Side-chain changes in a nanobody against a Zymobacter protein

The target was a predicted membrane protein from Zymobacter, and the sequence used may represent just one domain of it.

Target sequence: MTGALVEFTHHDHQDSVYTTRIGLIFRKTLTITAEGLQWKNRFIHFNDIAAIGWGGLYPIYSFIPTGTIYCILLQDDRDRFPTQIVTRRKSVYKKIVEQLWEHACSRLMISLLVGLQHGKRYRFSSAVIDDRGLYISRPRLLRPSEMFYFTWDRVDLWSNNGQLFIGQRNGLFHQLPYASCDNIHLLEAMVSSAIEHGYDQLSQLLK

Its site was largely helical. One stretch, from Trp101 to Leu113, offered both polar and hydrophobic side chains, and another ran from Ala189 through His197 and Tyr199 to the chain's end at Lys207. The binder was a 113-residue nanobody, numbered here sequentially along its chain, with three binding loops called CDR1, CDR2 and CDR3.

Starting design: EVQLVESGGGVVQPGGSLRLSCVASRIIRSGIFMAWYRQTPGNQRDWLATISRSGNAVYADSVKGRFTVSRDNAKNTVYLQMNSLRPEDTALYYCRDLFTNYWGQGTLVTVSS

Co-folded model of the target and the binder:
Amino acid sequence: MTGALVEFTHHDHQDSVYTTRIGLIFRKTLTITAEGLQWKNRFIHFNDIAAIGWGGLYPIYSFIPTGTIYCILLQDDRDRFPTQIVTRRKSVYKKIVEQLWEHACSRLMISLLVGLQHGKRYRFSSAVIDDRGLYISRPRLLRPSEMFYFTWDRVDLWSNNGQLFIGQRNGLFHQLPYASCDNIHLLEAMVSSAIEHGYDQLSQLLK
Amino acid sequence: EVQLVESGGGVVQPGGSLRLSCVASRIIRSGIFMAWYRQTPGNQRDWLATISRSGNAVYADSVKGRFTVSRDNAKNTVYLQMNSLRPEDTALYYCRDLFTNYWGQGTLVTVSS
């Protein structure tokens, strides 16, 4: 639980505070601190976030593209519904994503990798993984369902239309939406990095 | 491209302490997991500790309680505080960005009686 003995001292300036306003007509203030995000009437501590998602949406109305809407979803364990932040400003979106990687995503990913190292299995939307591979279930109209398992050296990743595809390009795969509270970005980061390094266990990213 | 530069190595007596630093000299913000390793001549590199960007750390059993990893993200710097040093801690110490797989060039620590 505890063990940190190091105290940090800031020079010349306070902790970084990022403030901007989001919205077209009724602009709302977003404030990001080292501890969390203030959005509307909620303060969300980075350490309380359990699930994250973000992505772009490309709404088309009557054959006319309307531009990209950027969405960020944050789920606290205690809240029934995720907090949603929506903006058309790419710079604001990128800043939020950067802060989530700095303060929340890396913490969540270390917890996942440690759990995998100790034999736990995790679910990311429809995808179930363990340290060495990916489970893919093929549902049938009637029983039985088929379960397949692929070690990481037999798994491909690719993306299309705001979704991560994971599995076999000419076979079974999952389609996983980035803009959901299912930690799909964390899954992508772990698996793509492990494959790039030639690791056969995701927990090797810890070492 | 990320360049990593270790510093703070030197000669110390058994039971002494040293603090190593690893500075990223590029702007790239890829330091999600940073790790410390050490290597003795003729041997493979040994993993010591890993720290996430948010400051969560895991340690090898051989250094738990003696070594502490920390970081200052504003300075793009990761630290290794080494206490209760022993002659067997004599090694070349490296930092590594685990996701980009970039290594530093190392800093030498000698613990001699």

All structures and outcomes were computed rather than measured, so every effect on binding should be read as a prediction. Each mutant carried one change to the incumbent, the best design up to that point, and was compared with it.

Changing threonine 50 to proline in CDR2 was strongly disfavored by the calculation. Thr50 had rested against the target's Leu206 and hydrogen-bonded to its backbone, and the mutant could not be placed reliably on the target. Proline has neither a hydroxyl nor a backbone NH to donate, and it fits poorly in a beta strand, so both the bond and the local fold may have suffered.

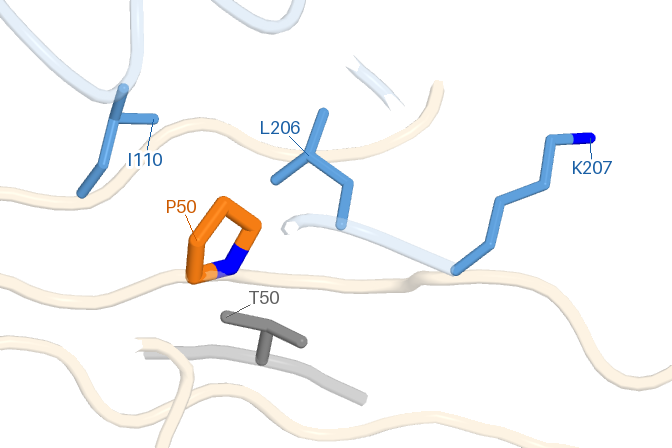
Threonine 50 to proline near Ile110, Leu206 and Lys207, with the old side chain gray, the new one orange and target residues blue. These views use one predicted model apiece and draw its polar contacts as dashes; the discussion ignores those that don't recur across predictions.

With phenylalanine 99 changed to histidine in CDR3, predicted binding was much weaker. Phe99 had lain against the target's Met109, Ala189 and Ser193, a mostly nonpolar patch, whereas the mutant had no dependable pose. Histidine keeps a flat ring, but its nitrogens need hydrogen-bond partners that this patch probably did not provide.

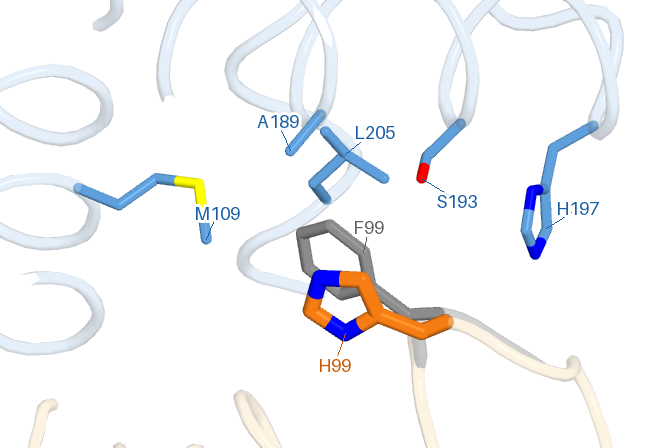
Phenylalanine 99 to histidine, laid onto the earlier design's pose, beside the target's Met109, Ala189 and Ser193.

The mutant with phenylalanine 99 changed to methionine underperformed in silico, though less severely than the histidine mutant. Its placement was also uncertain. Methionine is hydrophobic, which should suit Met109 and Ala189, but a flexible chain may be a poor substitute for a broad, rigid ring.

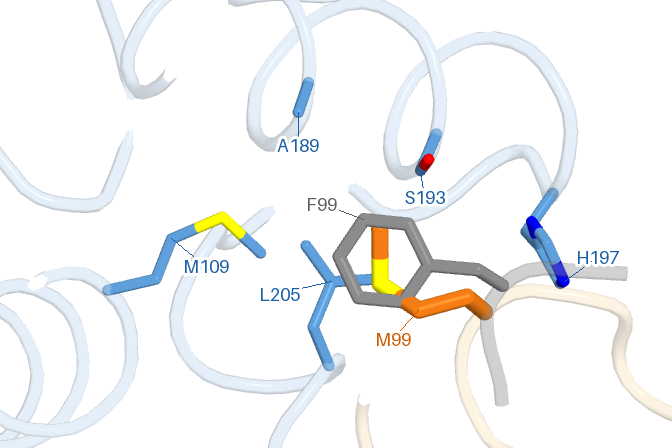
Phenylalanine 99 to methionine, with the target's Met109, Ala189 and Ser193.

When serine 52 in CDR2 became asparagine, the modelled interface deteriorated sharply. Ser52 had sat against the target's Ser106, and no convincing arrangement emerged for the mutant. A serine touching a serine suggests a close approach to the helix, perhaps leaving no room for an amide.

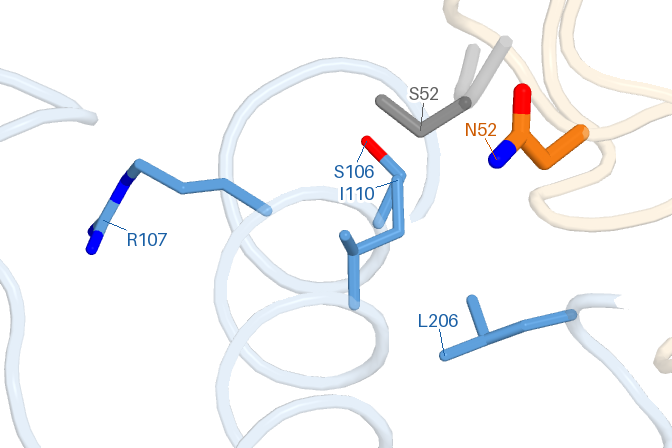
Serine 52 to asparagine near the target's Ser106, Arg107 and Ile110.

Changing phenylalanine 33 to alanine in CDR1 made predicted binding far weaker. The ring had covered the target's Met109, Ile110 and Leu113, and without it the model did not settle on a pose. A lone methyl group was probably too short to reach this hydrophobic face of the helix.

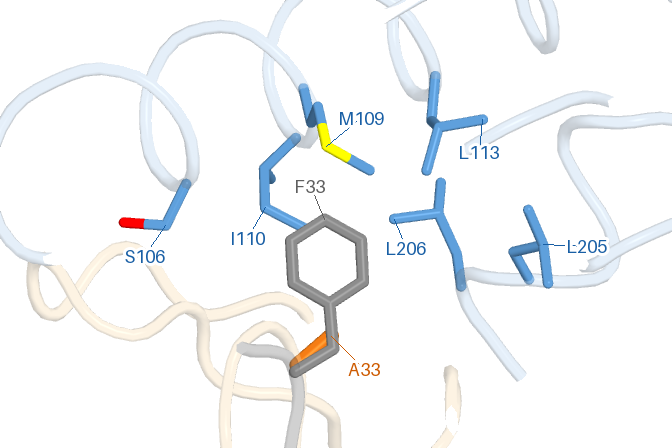
Phenylalanine 33 to alanine opposite the target's Met109, Ile110 and Leu113.

The change of arginine 96 to tyrosine in CDR3 was heavily disfavored by the calculation. Arg96 had hydrogen-bonded to the target's Tyr199, while the mutant's position was left in doubt. Tyrosine can donate a hydrogen bond too, but its stiff, neutral ring presumably could not reproduce arginine's reach and multiple donor groups.

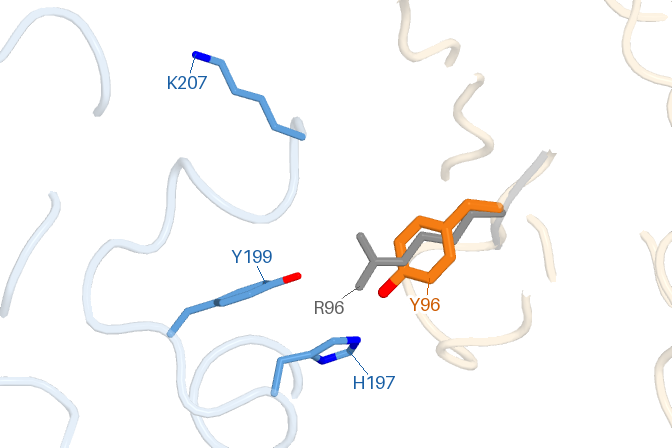
Arginine 96 to tyrosine, laid onto the earlier design's pose, near the target's His197, Tyr199 and Lys207.

A mutant with arginine 53 changed to proline in CDR2 underperformed badly in silico. Arg53 had leaned on the target's Glu102 and formed a salt bridge with it, and the mutant gave no trustworthy complex. Proline removed the positive charge and restricted the loop's backbone, and either could have contributed.

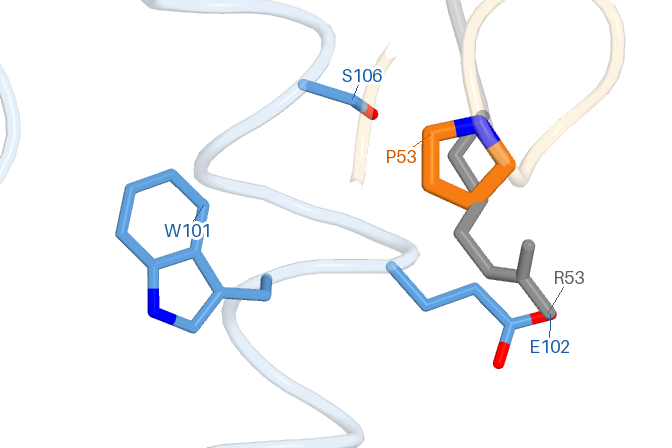
Arginine 53 to proline beside the target's Trp101, Glu102 and Ser106.

For phenylalanine 99 to tyrosine, predicted binding was much weaker. Only a hydroxyl was added to the ring facing the target's Met109, Ala189 and Ser193, yet the pose became unreliable. Together with histidine and methionine, this suggested a snug pocket that preferred a plain aromatic ring with no polar atoms.

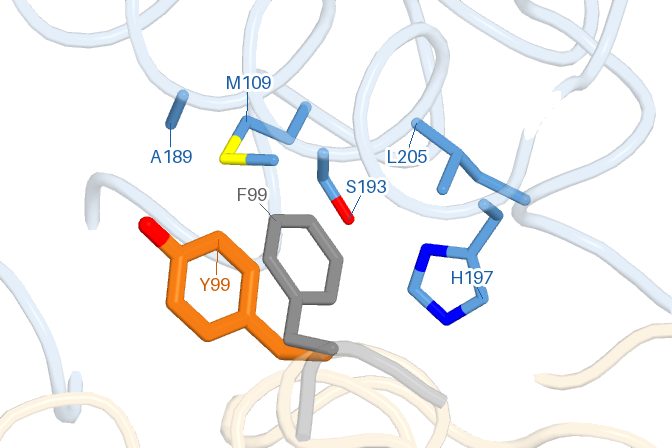
Phenylalanine 99 to tyrosine, with the target's Met109, Ala189 and Ser193.

On changing phenylalanine 33 to tryptophan, the modelled interface deteriorated greatly. The mutant found no well-defined seat against the target's Met109, Ile110 and Leu113. The larger indole may have crowded the helix, so extra hydrophobic surface was not necessarily useful here.

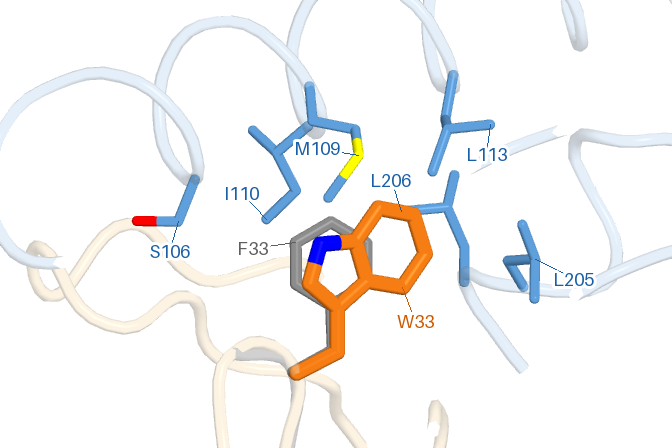
Phenylalanine 33 to tryptophan, laid onto the earlier design's pose, opposite the target's Met109, Ile110 and Leu113.

Changing leucine 98 to proline in CDR3 was strongly favored by the calculation, and this mutant became the incumbent. Leu98 had touched the target's Leu206 and made a backbone hydrogen bond to His197, whereas Pro98 lay against Leu205 and Lys207. Elsewhere, the binder's Ile32 reached Met109, and its Phe33 added Leu205 and Leu206. Its Trp47 lost a hydrogen bond to the Leu206 backbone, and its Phe99 lost touch with Ala189. Proline may have stiffened the loop in a shape that fitted the end of the target chain.

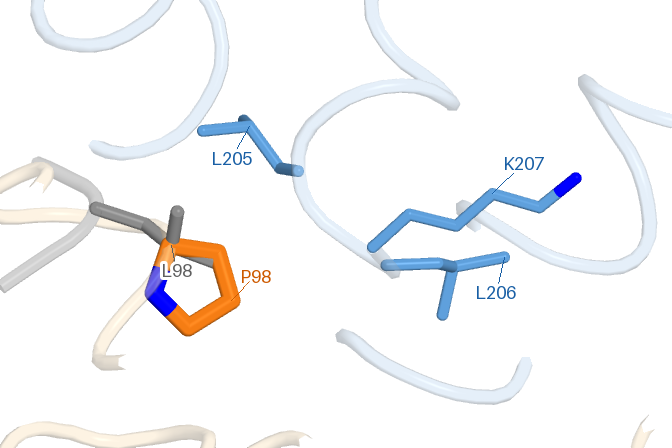
Leucine 98 to proline beside the target's Leu205, Leu206 and Lys207.

With Pro98 in place, changing arginine 53 to tyrosine left predicted binding far weaker. In the incumbent, Arg53 touched the target's Phe8 and Glu102 and retained its salt bridge. Tyr53 contacted Glu102 and His103 but had no charge to offer. The binder's Trp47 regained its bond to Leu206, while the contacts recently gained by Ile32 and Phe33 disappeared. Since proline and tyrosine both removed the charge, the salt bridge was probably important.

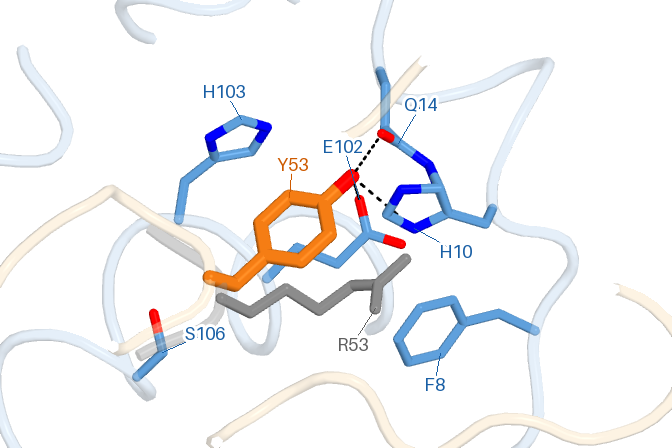
Arginine 53 to tyrosine near the target's Phe8, Glu102 and His103.

The mutant carrying serine 52 to threonine underperformed in silico by a wide margin. Ser52 now touched both Ser106 and Ile110 of the target, and the mutant could not be positioned with any certainty. Threonine keeps the hydroxyl and adds only a methyl branch, so this result, like that for asparagine, pointed to a shortage of space.

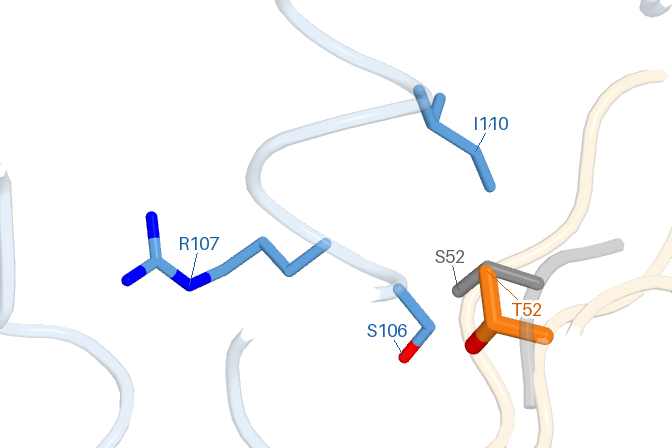
Serine 52 to threonine near the target's Ser106, Arg107 and Ile110.

When serine 54 in CDR2 was changed to alanine, the modelled interface improved, and the change was kept alongside Pro98 in a new incumbent. Ala54 preserved the contact with the target's His103 and the backbone hydrogen bond to Ser106. It gave up serine's side-chain bond to Ser106, and the binder's Ile32 slipped away from Met109. These losses did not explain the gain, though the hydroxyl may have cost more to strip of water than its bond repaid.

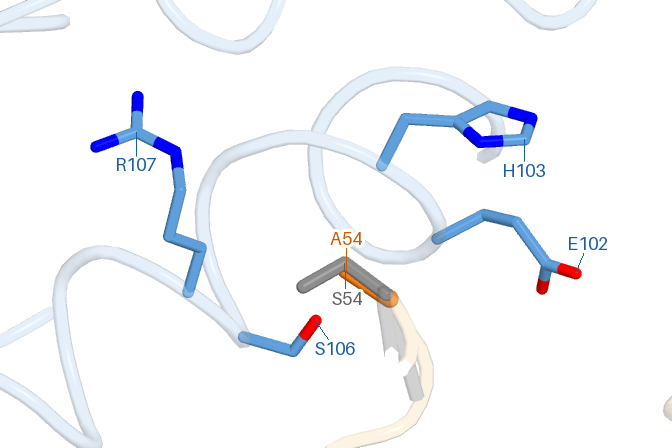
Serine 54 to alanine beside the target's Glu102, His103, Ser106 and Arg107.

Changing isoleucine 28 to threonine in CDR1 left predicted binding essentially unchanged, and the incumbent was retained. Neither side chain made lasting contact with the target, which probably explains why exchanging a hydrophobic group for a polar one mattered so little.

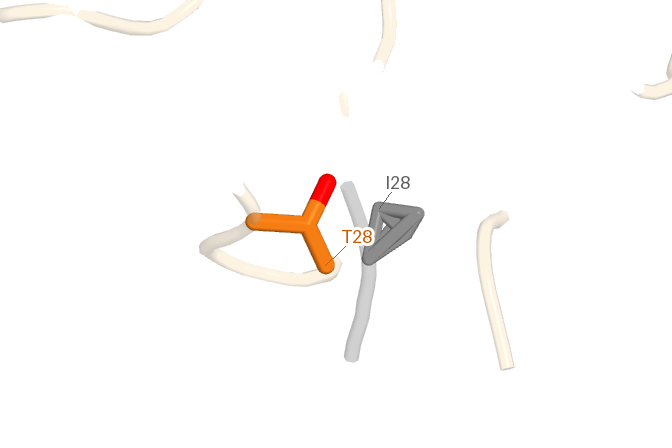
Isoleucine 28 to threonine, with no target residue close enough to draw.

The change of phenylalanine 33 to asparagine was strongly disfavored by the calculation. In the incumbent, the ring touched the target's Met109, Ile110, Leu113, Leu205 and Leu206, but the mutant lacked a credible pose. A polar amide among these residues would likely lose its water without finding new partners.

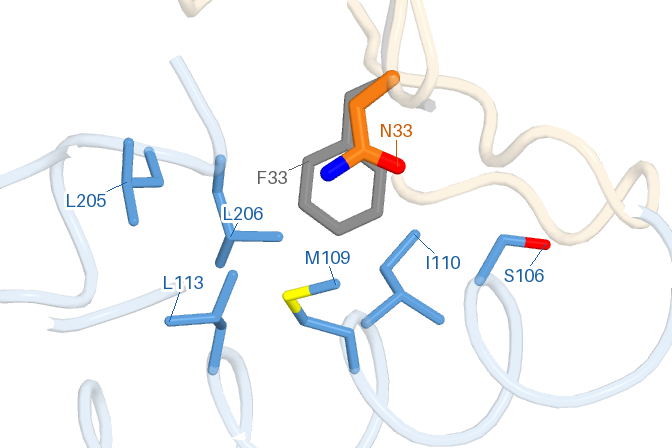
Phenylalanine 33 to asparagine, laid onto the earlier design's pose, among the target's Met109, Ile110, Leu113, Leu205 and Leu206.

With phenylalanine 33 changed to leucine, the mutant far outperformed the incumbent in silico and replaced it. Of the ring's partners, Leu33 kept only Ile110. The binder's Trp47 recovered its hydrogen bond to the Leu206 backbone, its Ser52 gained contact with Ile110, and its Val58 shifted from Ile110 to Leu206. Its Tyr37 and Arg96 lost hydrogen bonds to the Lys207 backbone. The contacts alone did not account for so large a gain. One reading is that leucine stayed hydrophobic while letting its neighbors settle, where alanine was too small, asparagine too polar, tryptophan too large and phenylalanine somewhat bulky.

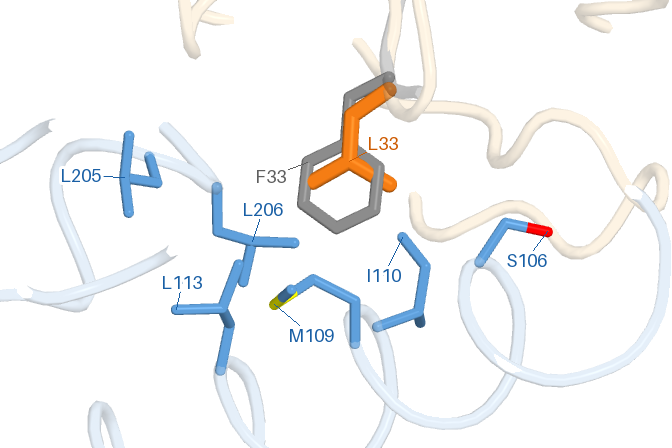
Phenylalanine 33 to leucine, with the target's Met109, Ile110, Leu113, Leu205 and Leu206.

The best design overall therefore combined Leu33, Ala54 and Pro98. Its predicted binding was much stronger than that of the starting design, and its interface was modelled with confidence.

Final design: EVQLVESGGGVVQPGGSLRLSCVASRIIRSGILMAWYRQTPGNQRDWLATISRAGNAVYADSVKGRFTVSRDNAKNTVYLQMNSLRPEDTALYYCRDPFTNYWGQGTLVTVSS

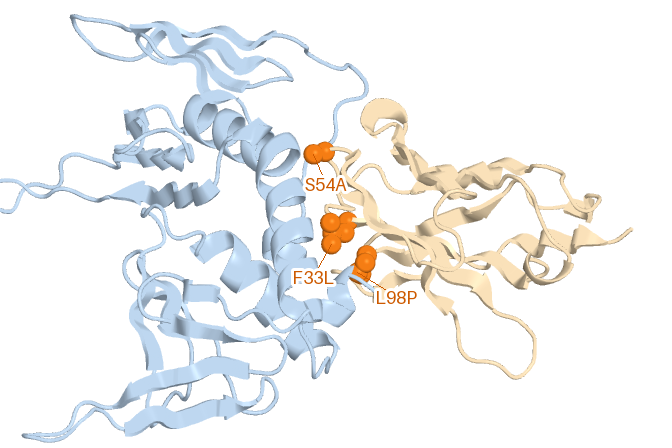
The final complex, with the target pale blue, the binder pale orange and the side chains that differ from the start as orange spheres.

For this target, the predictions favored hydrophobic side chains of carefully matched size. They preferred leucine at binder position 33, against the target's Ile110, and phenylalanine at 99, among Leu5, Met109, Ala189, Ser193 and Leu205. Proline suited position 98, beside Leu205. Along the helix carrying Ser106, they favored small residues, serine at 52 and alanine at 54. The polar anchors worth keeping were the binder's Arg53 for the salt bridge to Glu102, Thr50 for the Leu206 backbone, and Arg96 for Tyr199 and the Gln204 backbone.

The predictions argued against polar groups at 33 or 99, a very small or very large residue at 33, added bulk at 52, loss of arginine at 53 or 96, and proline at 50 or 53. They favored a close fit in shape and chemistry, even where that meant a side chain touched less of the target.